Engineer: What is the target, and where does the binder sit?

Analyst: It is an SRPBCC domain-containing protein from Parvularcula, possibly just one domain of it. The site is a largely nonpolar helical face with neighbouring loops and a bit of strand. The structures and binding outcomes here are all computed predictions, with no measured affinities behind them.

Engineer: The target sequence is MQRSILTSTLALTALGIASAEVVTASDTGFKLKHEAVSPLAPDALWERLMEPSEWWDGAHSYSGDAANLSMEDSAGSYWREDWEGGSVIHGQILTVMKGKQLVLSAPFGPLHATGAECIWTIILAPAEGGGTKISSTHTVAGSEGTGLQELAGPVDFVMGNGIMRLAEAP

The starting minibinder is NEKFEQFIAAAFKNPLPTIDELRALIREADRLIAAHDTGEIEFTEDEISTIKSMRGFDALQLEKKLA

Modelled complex:
């Protein structure tokens, strides 16, 4: 059974119009969409994307410190967090098209234990004026009774915050 | 709102919270909802809806652990 969910739009201030949206949500999954425009050119934004320690909010990490986050730009490598108390694979990289497209299997946060398949896709494309349009989707699919509908809003907030921070010039 | 951001951060800090941790998260959500209801803390509609959704997820996880 599929239920419609309230669409939220997140307004960004960084040189462009941005949006955040829970596209669908049900007990078996959800889809999120986030868009933003960065003043960085695609190659520069790609380099920033590959350094999550520079843009991800450390408050949304297990260690509380974004400096513990790292990523390599090759399929099969990881977005990971390492600190004295532990280590986590936040996502495995499935696709790298340098400067253009990144796809991860990424069960962030509470999604980690739900058993859901979580595919995060980030597409970079040139924008007018020399910047970059970021298009981000997060597709989650899993079993009923695991709380996926309830997680759509919280995950939308965390991922939207991340995309807005990625878009900012350093 | 800083209280909202702190709440979400705490909820995302442990992927497999214990029964006690789930109870603590639910208590904090209830405290924030009550503070919103009395006007002590003002959350946007999206923020309060998100707090309630996260509470619902945590309550479901707690129920499953107690079953």
């Amino acid at each position: 059974m599929q239920r419609s969910i309230l669409t939220s739009t997140l307004a960004l201030t960084a040189l462009g119009i941005a949006s955040a949206e829970v596209v669908t949500a049900s007990d078996t999954g959800f889809k999120l969409k986030h868009e933003a425009v960065s003043p960085l050119a695609p190659d520069a934004l790609w380099e920033r994307l590959m350094e999550p320690s520079e843009w991800w909010d450390g408050a949304h990490s297990y260690s509380g410190d974004a400096a513990n986050l790292s990523m390599e730009d090759s399929a099969g490598s990881y977005w990971r967090e390492d600190w004295e108390g532990g280590s986590v694979i936040h996502g495995q990289i499935l696709t790298v098209m340098k400067g253009k497209q990144l796809v991860l299997s990424a069960p962030f946060g509470p999604l980690h234990a739900t058993g859901a398949e979580c595919i995060w896709t980030i597409i970079l494309a040139p924008a007018e004026g020399g910047g970059t349009k970021i298009s981000s989707t997060h597709t989650v699919a899993g079993s009923e009774g695991t709380g996926l509908q309830e997680l759509a809003g919280p995950v939308d907030f965390v991922m939207g915050n991340g995309i807005m921070r990625l878009a900012e010039a350093p | 709102n800083e209280k909202f951001e702190q709440f979400i951060a705490a909820a995302f800090k442990n992927p497999l919270p214990t029964i006690d941790e789930l109870r603590a998260l639910i208590r904090e959500a209830d405290r924030l909802i009550a503070a919103h209801d009395t006007g002590e803390i003002e959350f946007t509609e999206d923020e309060i809806s998100t707090i309630k959704s996260m509470r619902g997820f945590d309550a479901l996880q707690l129920e499953k652990k107690l079953a």

Binder Phe12 rests on target Gly109, Pro110, Pro154, Val155 and Val158, while binder Lys64 grazes Gly145 and Thr146. What about tryptophan in place of Phe12 and arginine in place of Lys64?

Analyst: That brings a predicted gain and becomes the incumbent, the best design so far. Trp12 also reaches target His60, and binder Gln61 gains a hydrogen bond to the target's Thr146 backbone. Arg64 stays peripheral. The larger ring may fill the site better, though the substitutions aren't tested separately.

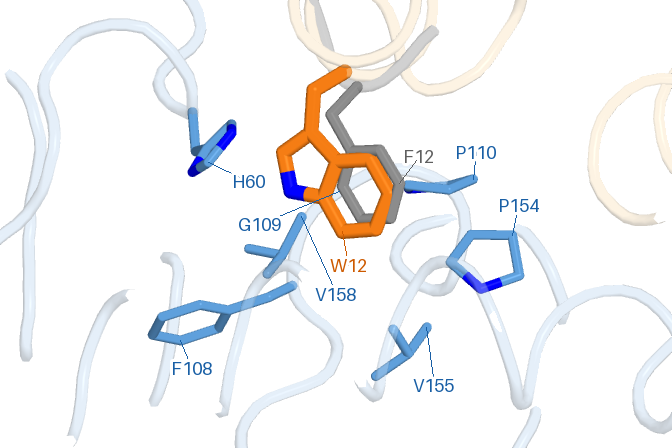
Tryptophan in place of Phe12 near target His60, Pro110 and Val158, with the old side chain gray, the new one orange and target residues blue. Dashes in these pictures mark polar contacts in a single prediction; the text counts only contacts that most of the models share.

Engineer: Phe4, in the binder's first helix, touches target Phe157; Ser53, in its third, touches Glu150 and Pro154. Suppose methionine goes in place of Phe4 and alanine in place of Ser53?

Analyst: The pair gives a predicted loss. Both keep their partners, and binder Glu5 even adds a hydrogen bond to target His60, so the contacts don't explain it.

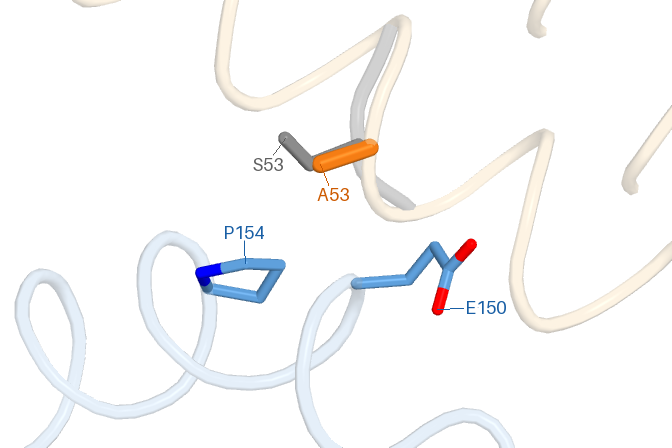
Alanine in place of Ser53, beside target Glu150 and Pro154.

Engineer: Binder Glu5 only brushes target Phe157. How about threonine in its place, with lysine in place of Ser53?

Analyst: Another loss is predicted. Thr5 has no steady partner, and Lys53 loses target Pro154 and scarcely meets Glu150. Lysine may be too long there; a nearby opposite charge doesn't guarantee a salt bridge.

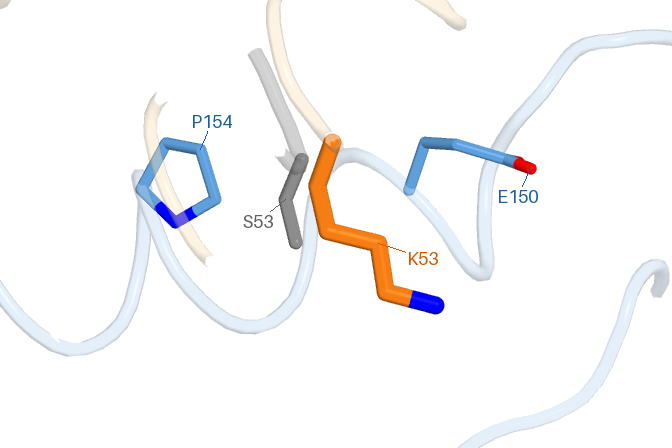
Lysine in place of Ser53, with target Glu150 and Pro154.

Engineer: Trp12 lies between the target's loops and helix, and binder Leu60 leans on target Thr146. What follows from serine in place of Trp12 and proline in place of Leu60?

Analyst: A large predicted loss, with no reliable binding mode. Serine probably leaves nonpolar surface uncovered, and proline may disrupt the third helix. Either could suffice.

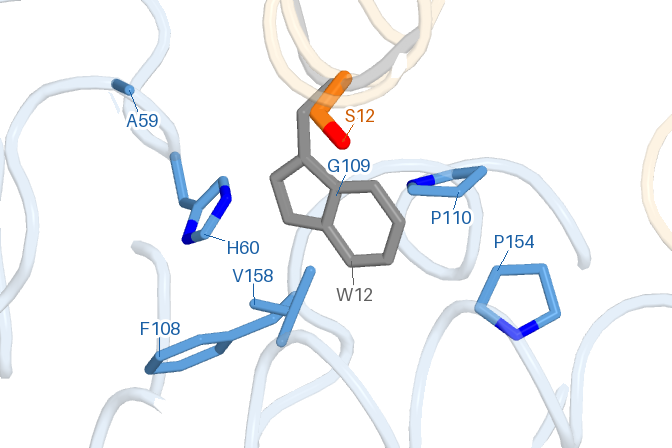
Serine in place of Trp12, overlaid on the earlier pose near target Pro110 and Val158.

Engineer: And lysine in place of Trp12 alone, against those same prolines and valines?

Analyst: The predicted loss is large, and the binder's placement becomes uncertain. This isolates position 12: a flexible, charged chain seems a poor replacement for a ring in nonpolar surroundings.

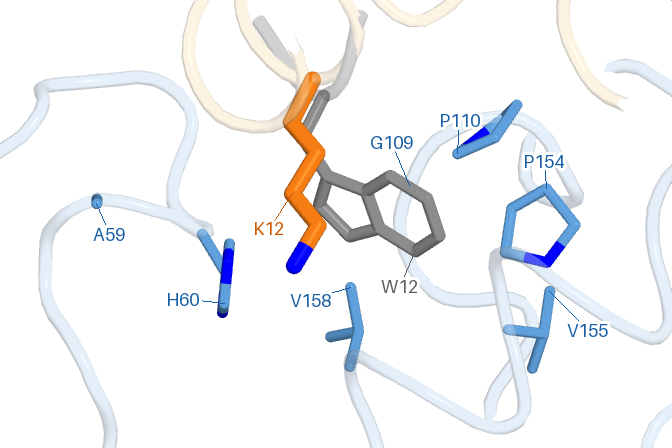
Lysine in place of Trp12, overlaid on the earlier pose near target Pro110 and Val155.

Engineer: Binder Gly56 skims target Glu150, and Gln61 bonds to the target's Thr146 backbone. What of lysine in place of Gly56 and histidine in place of Gln61?

Analyst: Predicted binding is essentially unchanged, so the incumbent stays. His61 loses the bond, but Lys56 settles against target Glu150, which also gains a hydrogen bond from binder Ser53. These shifts may cancel.

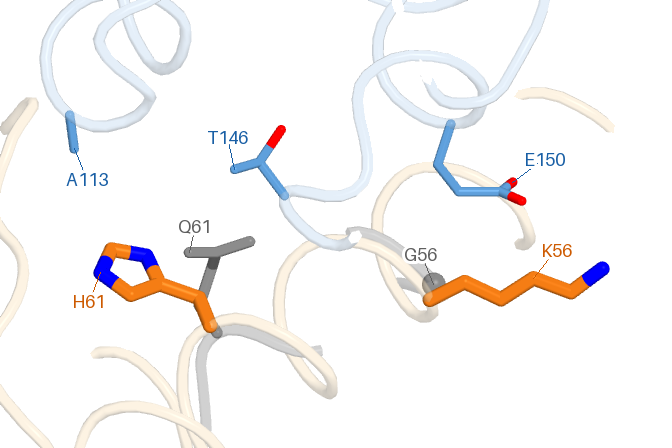
Lysine in place of Gly56 and histidine in place of Gln61, near target Thr146 and Glu150.

Engineer: Lys13, in a binder loop, lightly touches target Ser61 through Gly64. Consider tryptophan in its place, plus leucine in place of the hydrogen-bonding Gln61.

Analyst: Together they produce a large predicted loss. Trp13 spreads across target residues including His60, Tyr62 and Phe108, but Leu61 has no steady contact, and binder Phe57 and Leu60 lose target Thr114 and Thr146, respectively. The new bulk may unseat the third helix.

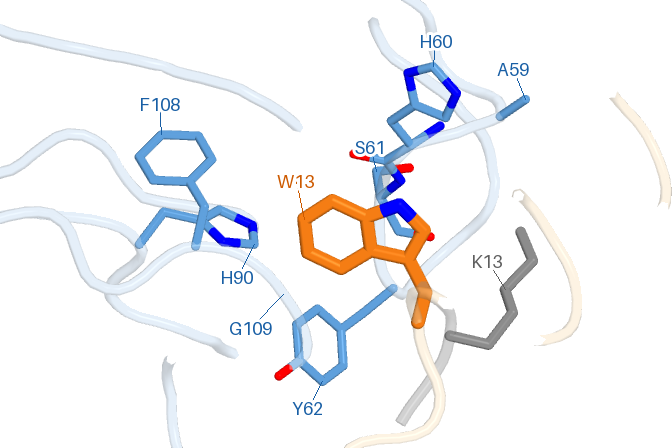
Tryptophan in place of Lys13, among target His60, Tyr62 and Phe108.

Engineer: Binder Thr50 meets target Pro154, and Arg64 grazes Gly145 and Thr146. What about serine in place of Thr50 and glutamate in place of Arg64?

Analyst: This design shows a predicted loss. Ser50 still meets Pro154, while Glu64 brushes only Gly145. The missing methyl group or reversed charge could matter, but the contacts don't settle which.

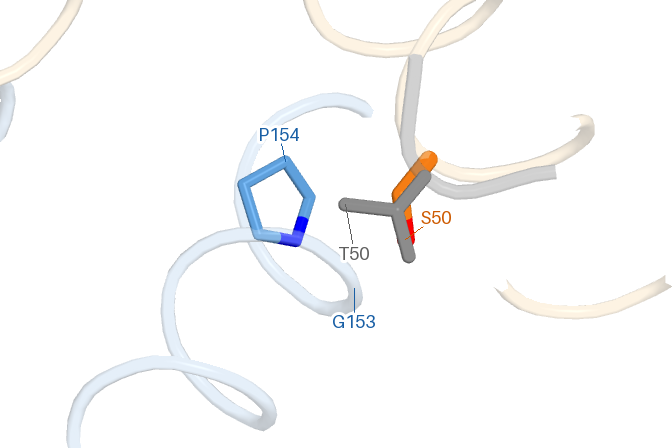
Serine in place of Thr50, beside target Gly153 and Pro154.

Engineer: Trp12's partners include target His60, and Thr50's is Pro154. Suppose we take phenylalanine in place of Trp12 and isoleucine in place of Thr50?

Analyst: The prediction stays about level, and neither is kept. Phe12 loses His60 but holds the nonpolar patch, while Ile50 adds target Gly153. Either aromatic ring appears workable at 12, though isoleucine could be masking a cost.

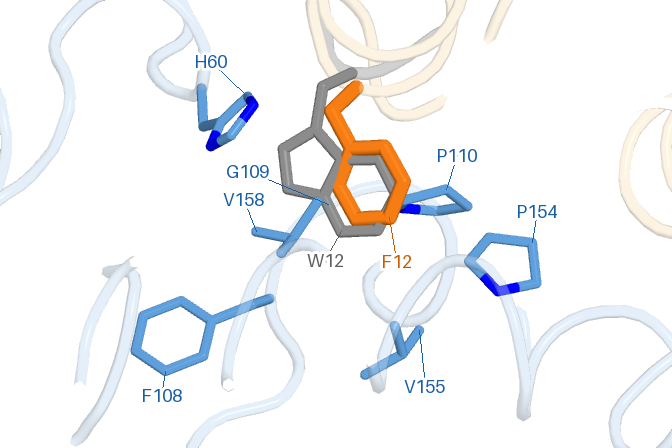
Phenylalanine in place of Trp12, near target His60, Pro110 and Val158.

Engineer: Binder Phe57 nestles among target Pro110, Thr114, Gly147 and Leu151. What does serine in its place do?

Analyst: It causes a large predicted loss. Ser57 retains only Leu151, and binder Gln61's hydrogen bond disappears. The ring probably anchors this helix by spanning the target's loops and helix.

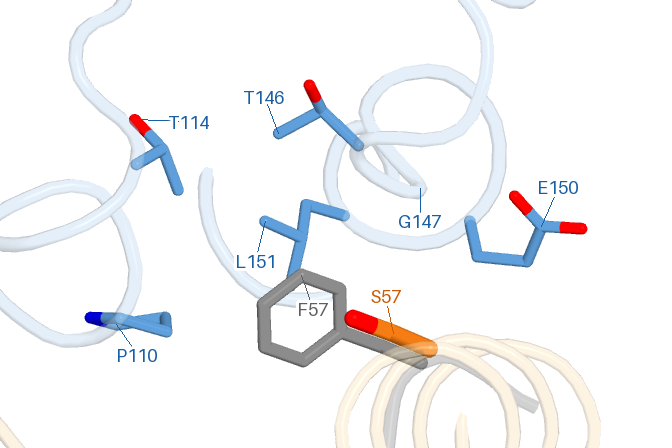
Serine in place of Phe57, near target Pro110, Thr114 and Leu151.

Engineer: With Trp12 on the nonpolar patch and Lys13 skirting target Tyr62, how do isoleucine in place of Trp12 and glutamate in place of Lys13 fare?

Analyst: They incur a large predicted loss, leaving no dependable pose. Hydrophobicity without a broad ring may be insufficient at 12, but the charge reversal at 13 could also be responsible.

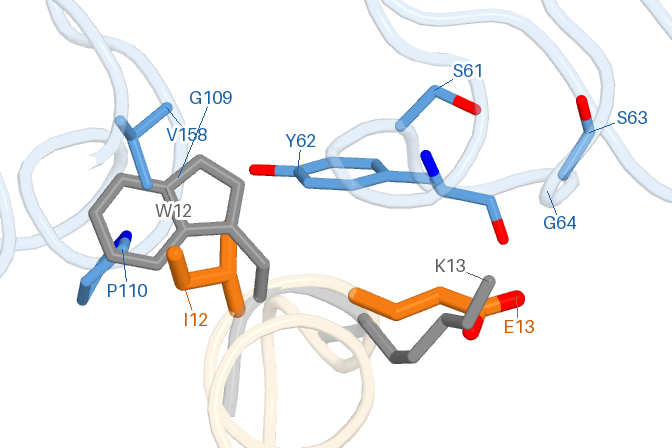
Isoleucine in place of Trp12 and glutamate in place of Lys13, overlaid on the earlier pose near target Tyr62 and Pro110.

Engineer: Binder Met54 fits against target Pro110, Leu151 and Pro154. What about lysine in its place?

Analyst: A large loss is predicted, with no convincing docked arrangement. Lysine has similar reach, but burying its charge among those nonpolar residues is likely costly.

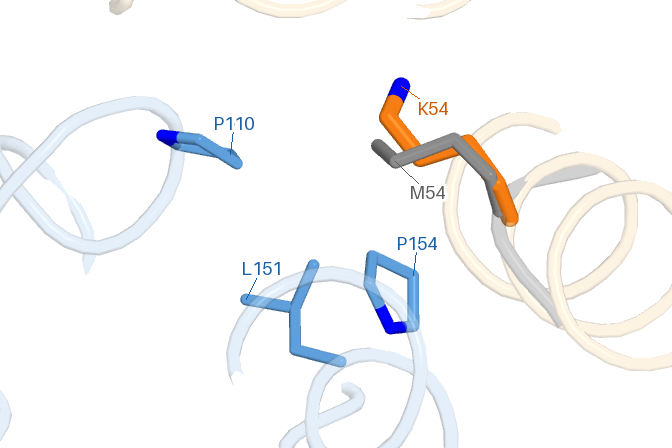
Lysine in place of Met54, overlaid on the earlier pose beside target Pro110, Leu151 and Pro154.

Engineer: Take aspartate in place of Trp12, on the nonpolar patch, and isoleucine in place of Gly56, which skims target Glu150.

Analyst: The result is a large predicted loss and no trustworthy pose. A short, charged side chain at 12 is the likelier cause, given the earlier substitutions there, although Ile56 may contribute.

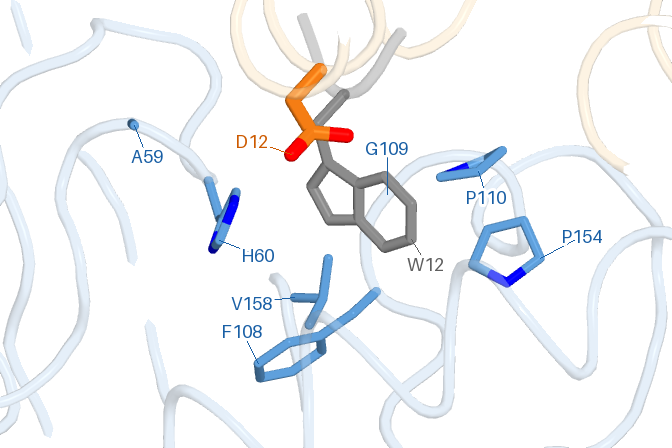
Aspartate in place of Trp12, overlaid on the earlier pose near target Pro110 and Val158.

Engineer: Binder Asp46 touches target Ile5, and Arg64 sits at the rim by Gly145 and Thr146. How about glutamate in place of Asp46 and lysine in place of Arg64?

Analyst: There is little predicted change, so the incumbent holds. Lys64 hydrogen-bonds to the target's Gly145 backbone, but Glu46 approaches the like-charged target Asp156. Repulsion may offset the new bond.

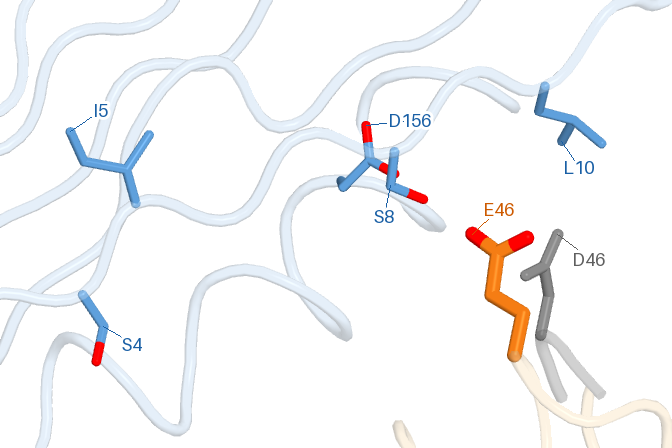
Glutamate in place of Asp46, near target Ile5 and Asp156.

Engineer: The binder's loop residue Asn14 has no steady partner, while Ser53 lies against target Glu150 and Pro154. What about serine in place of Asn14 and glycine in place of Ser53?

Analyst: These yield a predicted gain, and both enter the incumbent. Ser14 brushes target Tyr62, Gly53 only grazes its partners, and binder Thr50 adds target Gly153. Removing a side chain may let the helices sit closer, but the credit can't be divided.

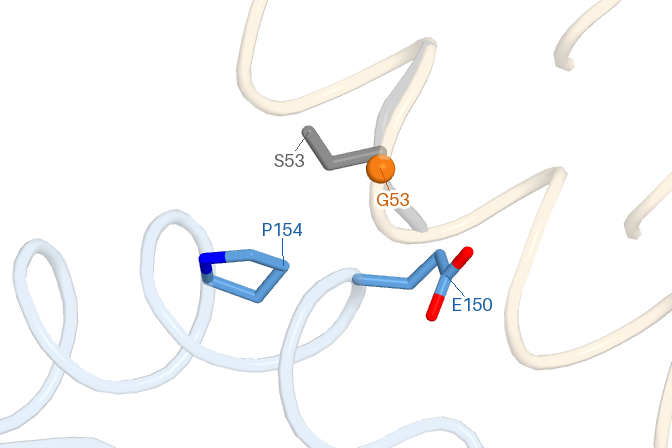
Glycine in place of Ser53, beside target Glu150 and Pro154.

Engineer: Thr50 now rests on target Gly153 and Pro154. What happens with aspartate in its place?

Analyst: A predicted gain makes this the new incumbent. Asp50 keeps those contacts and forms a salt bridge with target Arg3, as does binder Asp46. Complementary charge probably explains the benefit of this lone substitution.

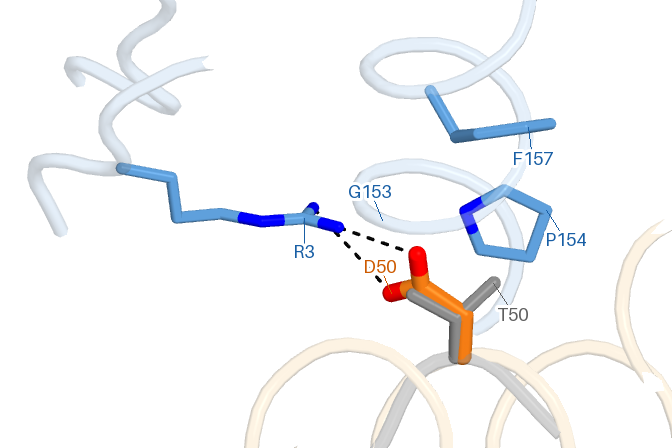
Aspartate in place of Thr50, with target Arg3, Gly153 and Pro154.

Engineer: Binder Ile8 touches target Phe157, and Phe57 spans Pro110, Thr114, Gly147 and Leu151. What of methionine in place of Ile8 and leucine in place of Phe57?

Analyst: The predicted loss is large. Met8 adds target Pro154, but Leu57 keeps only Leu151. Binder Met54 loses Leu151, and Gln61 loses its hydrogen bond. The resemblance to serine at 57 suggests the missing ring is responsible, though Met8 isn't tested alone.

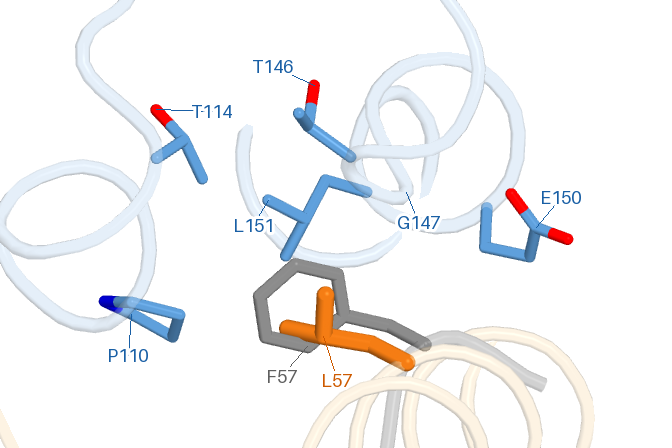
Leucine in place of Phe57, near target Pro110, Thr114 and Leu151.

Engineer: Which design is best overall?

Analyst: The one carrying Trp12, Ser14, Asp50, Gly53 and Arg64, a large predicted gain over the start with a confidently modelled interface. Its sequence is NEKFEQFIAAAWKSPLPTIDELRALIREADRLIAAHDTGEIEFTEDEISDIKGMRGFDALQLERKLA

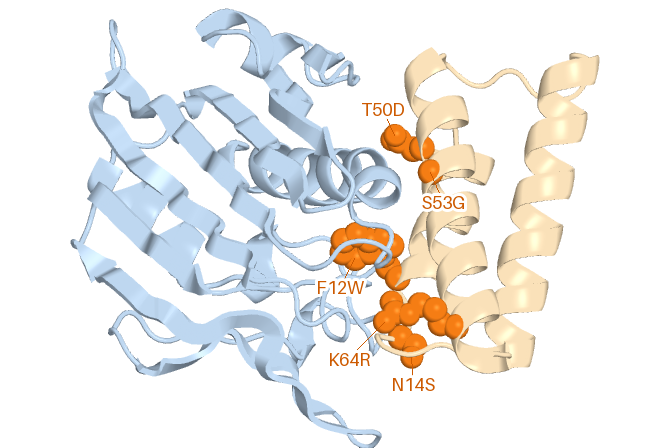
The final complex, with the target pale blue, the binder pale orange and side chains differing from the start as orange spheres.

Engineer: What does this target want from a binder?

Analyst: The predictions favor a nonpolar core: an aromatic ring at binder position 12 against target Pro110, Val155 and Val158, methionine at 54 against Leu151 and Pro154, and phenylalanine at 57 reaching Thr114 and Gly147. Around it, binder Phe4 and Ile8 cover target Phe157, Pro15 and Leu16 meet the target's loops, and Gln61 supplies a backbone hydrogen bond that seems replaceable.

At the edge, they favor aspartate at binder 50, joining Asp46 at target Arg3, and more tentatively glycine at 53. They disfavor charge at 12 or 54, giving up the ring at 12 or 57, and possibly added bulk at 13 or 53.